The starting design was a nanobody directed at TssD, a type VI secretion system tube protein from Rapidithrix thailandica.

Target sequence: MSFLAQLSLEEEVYNVIHCTYHFEQDVDRNHKPSGIPRGGRITLLIEARGNSELLRWMVDPAHTKDGKITFFRRDEHARLFHLRFQKAYCIEYHEHFNHDSNVPMQIQLCISVQKMHAEKAAFENKWPVTL

Starting nanobody, numbered sequentially along the chain: EVQLVESGGGLVQPGGSLRLSCVGSGRYFGNSIMGWYRQAPGQEPEFLARIILSGDTFYADSVKGRFTISRDLAKSTVYLQMDYLKPEDTAVYYCNAYILVRDREAWGQGTQVTVSS

Predicted structure:
């Protein structure tokens, strides 16, 4: 199965090479849910676009972005699958320079989102207000 | 705003070929996923092909190996090359643009393709 994705952040679109996200929940001694689900971290490897917008996002701890990741499946291509998110902070940024000019530069991001939803499923982090 | 104009449809004999063109315009055309769909009378619309911003292409199994989507960015045009046409390919063919940053679609008006002896 082949799997490709594109990241939309406000007015910009980036090609996604790799994407992972997960959710987890604490359980009690009977293996039943015992708390609120945790999640909202998305790790992305994207192609650089030759601008500084993502770096400016990373270095400004108050700056959030809304966006989505659109997934394309070669075997199930008739439908687009969107993972949408709101109020995302960029919490990790790695940019790799490649002196081989034939290879596009790549950026590894980790983002932390307040809300995330895929089709009918939703997740929200209840972050405290900071004064 | 994205606007799309299709051309290249017509009547062709089985085994023949046609090339459809879709000329796009508008601010977000360059950030759109482009695709082709078709609809025969009394049928649900059918996805055929998609080209995404990376240039990667996706095809429905029904047309894989016979149809080819491509684009010319300088001319703001997306093409569908259709080879080895069969009577069951008879339909109205539509160009589609999905505007990723706006979650909106634009559709062309459609062009008729008829495959018969």
């Amino acid at each position: 199965m082949s799997f490709l994705a594109q990241l939309s952040l406000e007015e910009e679109v980036y090609n996604v090479i790799h994407c992972t996200y997960h959710f987890e929940q604490d359980v009690d001694r009977n293996h039943k849910p015992s708390g609120i689900p945790r999640g909202g971290r998305i790790t992305l490897l994207i192609e650089a676009r030759g601008n500084s917008e993502l770096l400016r996002w990373m270095v400004d701890p108050a700056h959030t972005k809304d966006g989505k990741i659109t997934f394309f499946r070669r075997d199930e291509h008739a439908r687009l699958f969107h993972l949408r998110f709101q109020k995302a902070y960029c919490i990790e940024y790695h940019e790799h320079f490649n002196h081989d000019s034939n290879v596009p530069m790549q950026i590894q991001l980790c983002i932390s989102v307040q809300k995330m939803h895929a089709e009918k499923a939703a997740f929200e982090n209840k972050w405290p207000v900071t004064l | 705003e994205v606007q799309l104009v299709e051309s290249g449809g017509g009547l062709v004999q089985p085994g023949g070929s046609l090339r459809l063109s879709c000329v796009g315009s508008g601010r977000y055309f360059g950030n759109s996923i482009m695709g082709w769909y078709r609809q025969a009378p009394g049928q649900e619309p059918e996805f055929l092909a998609r080209i995404i911003l990376s240039g990667d292409t996706f095809y429905a199994d029904s047309v894989k190996g016979r149809f080819t989507i491509s684009r010319d960015l300088a001319k703001s045009t997306v093409y569908l090359q259709m080879d080895y046409l069969k009577p069951e390919d008879t339909a109205v063919y539509y160009c589609n643009a999905y505007i990723l940053v706006r979650d909106r679609e634009a559709w062309g008006q459609g062009t008729q393709v008829t495959v018969s002896s």

All structures and outcomes here were computed, and none was measured. The binder lay across the target's strands and neighboring loops. Its CDR2 covered target L4, Q6 and F72 and formed a salt bridge with R74, while its CDR3 paired charges with target E11, K68 and R84.

The first mutant changed I to L at position 33 in CDR1 and E to N at position 105 in CDR3. I33 had rested on target F72, and E105 had no stable partner. The pair was predicted to enhance affinity and became the baseline. L33 stayed on F72, N105 grazed target E124, and binder framework residues Y37, P45 and W107 gained contact with target W127. Removing a negative charge near E124 may have helped the framework approach.

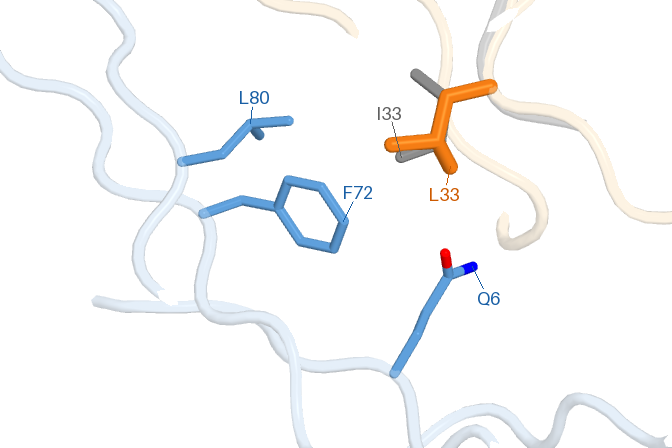
I to L at position 33 near target Q6, F72 and L80, with the old binder overlaid on the new pose, the old side chain gray, the new orange and target residues blue. In every panel, a dashed line is a polar contact in that particular model; a bond that most other predictions lack is treated as absent in the text.

Next came N to K at position 31 in CDR1 and L to G at position 53 in CDR2. N31 had touched target V13, and L53 both Q6 and V13. In a word, the prediction was better, and both edits were kept. K31 added a hydrogen bond to the target's E11 backbone, while the backbones of binder G53 and S54 bonded to target Q6 and N15, respectively. Glycine probably let CDR2 lie closer to the strands, though lysine may have contributed too.

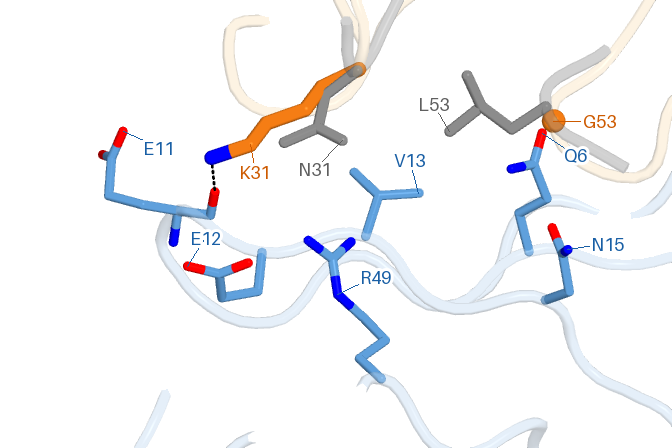
N to K at position 31 and L to G at position 53, near target Q6, E11, V13 and N15.

The following mutant changed K to L at position 31, M to L at position 34 and G to L at position 53. K31 had engaged target E11 and V13, G53 had bonded to Q6, and M34 had no regular contact. The modelled hold on the target loosened, so the baseline stood. L31 and L53 both touched V13, and L34 stayed uninvolved, but the bonds to E11, Q6 and N15 vanished. Hydrophobic contact apparently could not replace them.

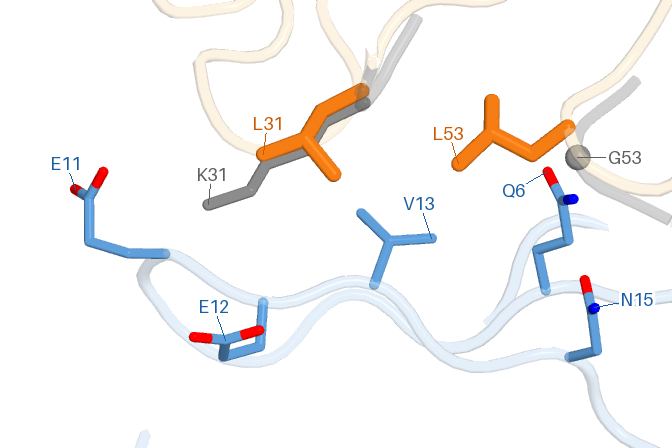
K to L at position 31 and G to L at position 53, near target Q6, E11, V13 and N15.

Three conservative edits followed: S to T at position 54, F to Y at position 58 and D to E at position 103. The S54 backbone had bonded to target N15, F58 had lain against L4, F72, R73 and R74, and D103 had paired with K68 and R84. This mutant had higher computed affinity and became the baseline. T54 added packing on N15. Y58 left L4 and F72, bonded to the R73 backbone and reached E76 and H77. The longer E103 kept both salt bridges and packed against K68 and H82. Each edit plausibly refined the fit, but none was tested alone.

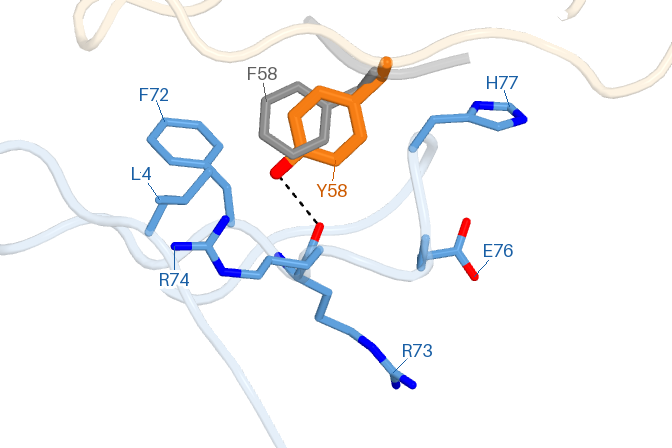
F to Y at position 58, near target F72, R73, R74, E76 and H77.

Another mutant changed Y to W at position 58, L to T at position 100 and R to Y at position 102. Y58 had engaged the target's R73 to H77 segment. In CDR3, L100 had packed on Q6 and T70 with a backbone bond to K68, and R102 had paired with E11. The predicted verdict was far worse. W58 retained only R74, and Y102 merely brushed E11. T100 kept the K68 bond, bonded to Q6 and touched F72, which apparently did not offset losing the Y58 hydrogen bond and R102 salt bridge.

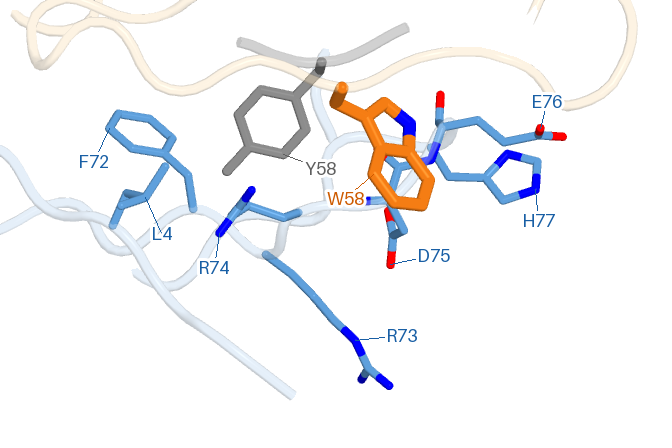
Y to W at position 58, near target R73, R74, E76 and H77.

R to H at position 50 was then paired with L to K at position 100. R50, in CDR2, had bonded to the target's H77 backbone and touched F123, while L100 had sat on Q6 and T70. The predicted grip loosened greatly, and no reliable pose emerged, so any explanation is tentative. Histidine may have been too short, and lysine may have been repelled by target K68.

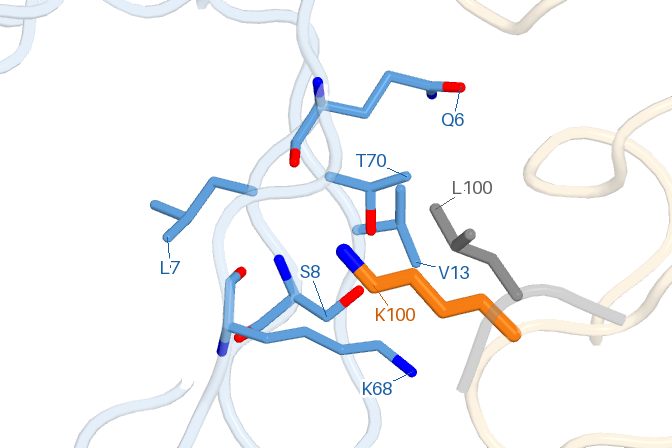
L to K at position 100, overlaid on the baseline pose near target Q6, K68 and T70.

The next mutant changed L to H at position 100 and V to G at position 101, residues that had packed on target Q6 and T70 and on E11, respectively. Computed affinity fell sharply, with no trustworthy placement. Losing two aliphatic side chains may have left CDR3 less well packed and more mobile.

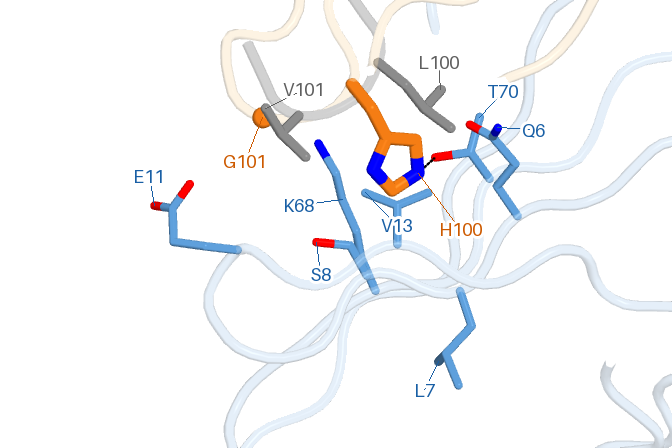
L to H at position 100 and V to G at position 101, near target Q6, E11 and T70.

Then came Y to G at position 28, T to S at position 54 and N to E at position 105. Y28 had bonded to and packed on target E11, T54 had done likewise with N15, and N105 had bonded to the F123 backbone. The prediction came out much worse, and the pose was uncertain. Earlier designs had docked with S54 and E105, making the missing tyrosine a natural suspect.

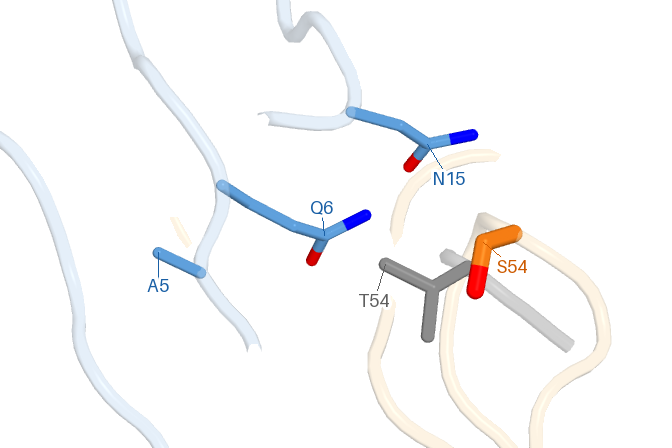
T to S at position 54, near target A5, Q6 and N15.

Y to L at position 28 was combined with G to L at position 53. Y28 had engaged target E11, and the G53 backbone now bonded to both Q6 and N15. The modelled hold weakened severely, without a dependable pose. Leucine has no hydroxyl to offer E11, and at 53 it may have pushed CDR2 off the strands.

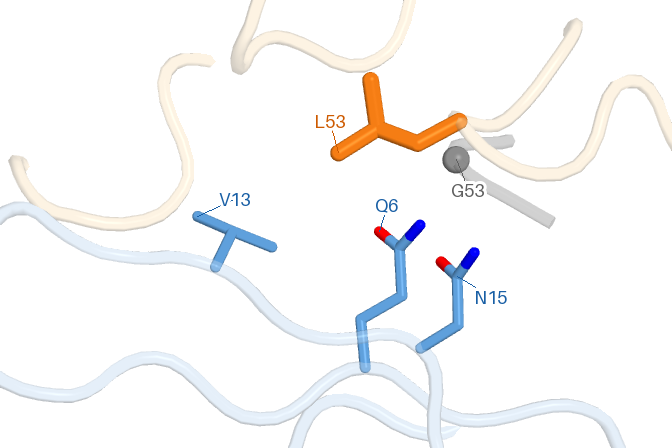
G to L at position 53, near target Q6, V13 and N15.

A further mutant changed G to E at position 53 and R to F at position 102, whose partners had been target Q6 and N15, and E11, respectively. It was predicted to reduce affinity greatly and could not be placed with confidence. Glutamate may have crowded the backbone contacts, and phenylalanine cannot form a salt bridge.

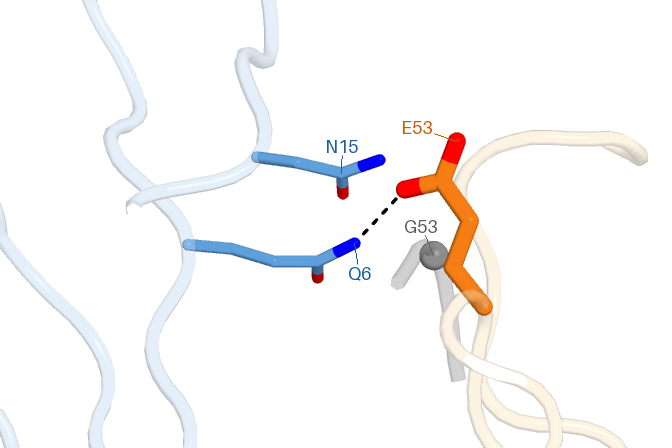
G to E at position 53, near target Q6 and N15.

Y to D at position 58 came with E to T at position 103. Y58 had lain along the target's R74 loop, and E103 had bridged K68 and R84. The computed result was far worse, with the pose unresolved. Aspartate lacks the ring's packing surface and might repel target E76, while threonine cannot balance the two positive charges.

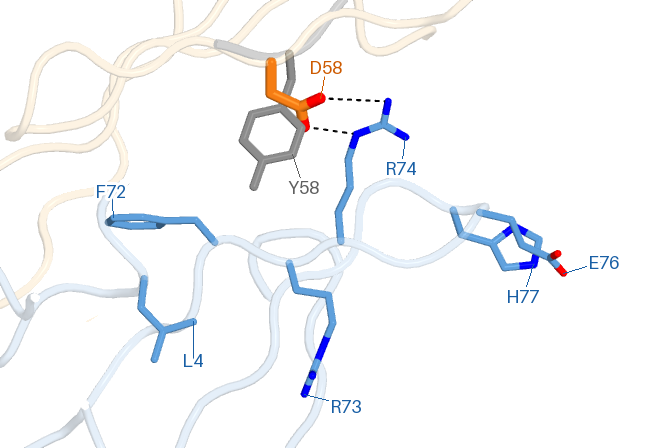
Y to D at position 58, near target R73, R74, E76 and H77.

Next were R to V at position 27 and D to L at position 56. R27 had paired with target E11, and D56 with R74 while touching L4. The expected hold slackened drastically, and no convincing complex formed. Removing a salt bridge from both CDR1 and CDR2 was the likely cost.

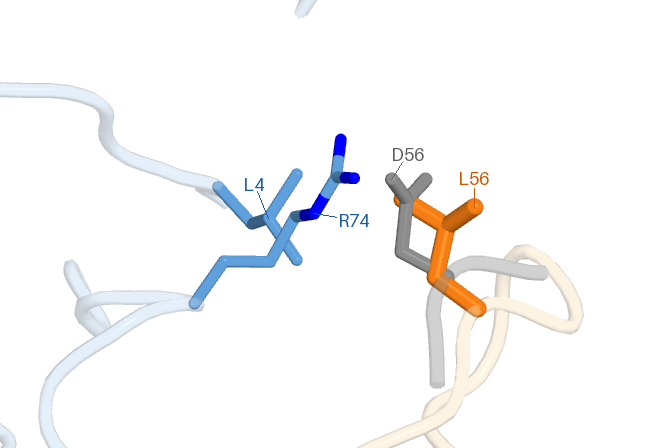
D to L at position 56, near target L4 and R74.

Another mutant changed L to Y at both positions 33 and 100. L33 had packed on target F72 and F123, and L100 on Q6 and T70. Predicted affinity dropped steeply, leaving no credible pose. The rings may have been too bulky for spaces that leucine filled.

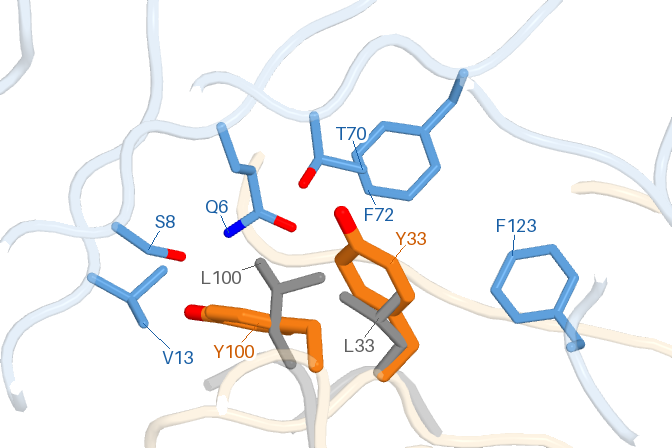
L to Y at positions 33 and 100, overlaid on the baseline pose near target Q6, T70, F72 and F123.

L to Y at position 100 was also tried with T to Y at position 54. L100 had covered target Q6 and T70, and T54 had lain against N15. The prediction was much worse, with no secure placement. Either ring could have held the binder away from the strands.

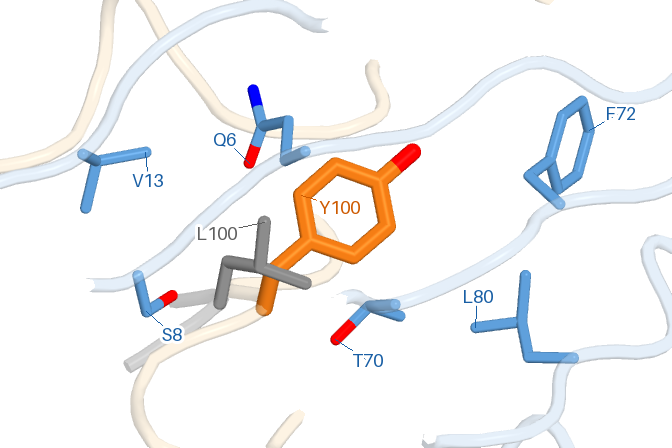
L to Y at position 100, near target Q6, T70 and F72.

The following mutant changed R to W at position 27, L to I at position 33 and T to Y at position 54. The old residues had met target E11, the F72 and F123 rings, and N15, respectively. The computed grip loosened greatly, and the pose was unreliable. Since the starting design had accommodated I33, the lost charge or added bulk seemed likelier causes.

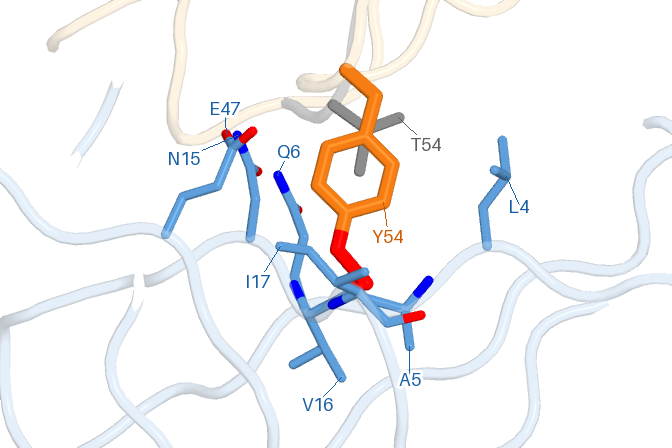
T to Y at position 54, near target Q6, N15 and I17.

T to W at position 54 was paired with Y to L at position 58. T54 had contacted target N15, and Y58 the R73 to H77 segment. The pair was predicted to lower affinity severely and gave no well-defined complex. Tryptophan may have crowded N15, while leucine lacked tyrosine's reach and hydroxyl.

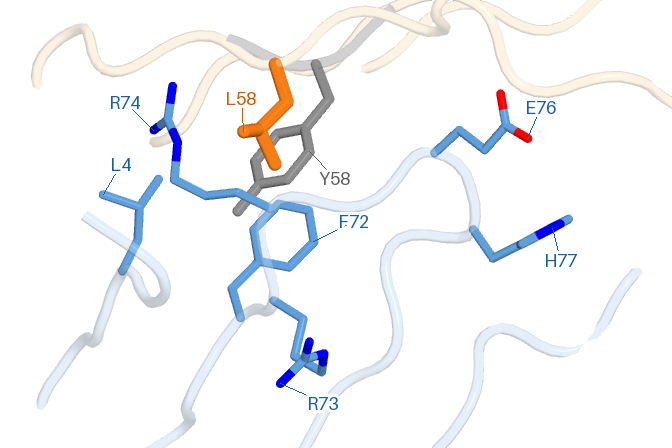
Y to L at position 58, near target R73, R74, E76 and H77.

The best design was therefore the fourth mutant, which had accumulated K31, L33, G53, T54, Y58, E103 and N105. It was predicted to bind far better than the start, although its modelled interface was only moderately certain.

Final sequence: EVQLVESGGGLVQPGGSLRLSCVGSGRYFGKSLMGWYRQAPGQEPEFLARIIGTGDTYYADSVKGRFTISRDLAKSTVYLQMDYLKPEDTAVYYCNAYILVRERNAWGQGTQVTVSS

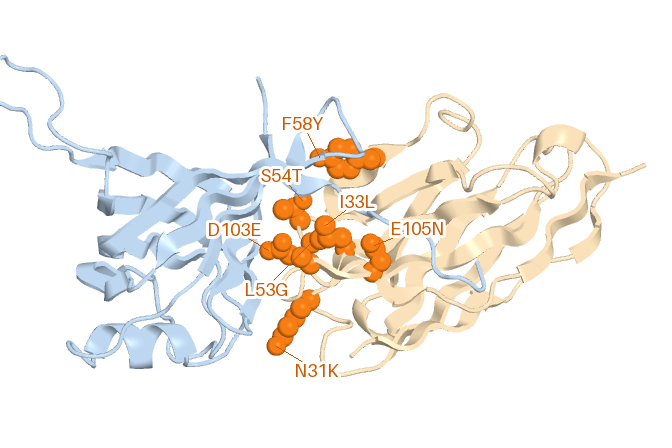
The final complex, with the target pale blue, the binder pale orange and side chains that differ from the start as orange spheres.

Because edits always came in groups, single-position preferences remain inferences. The predictions favored matched charges: binder R27, K31 and R102 at target E11 and E12, binder D56 at R74, and binder E103 at K68 and R84. They favored glycine at 53 and a small residue at 54, letting the backbone bond to target Q6 and N15. They also favored hydrogen-bonding side chains at Y28, R50, Y58 and N105, facing target E11, H77, R73 and F123, respectively. Leucine suited binder positions 33 and 100, over target F72 and T70, with the framework resting on W127. The changes to avoid, by these predictions, were removing salt bridges, trading hydrogen bonds for hydrophobic contact, and putting large rings at 33, 54 or 100.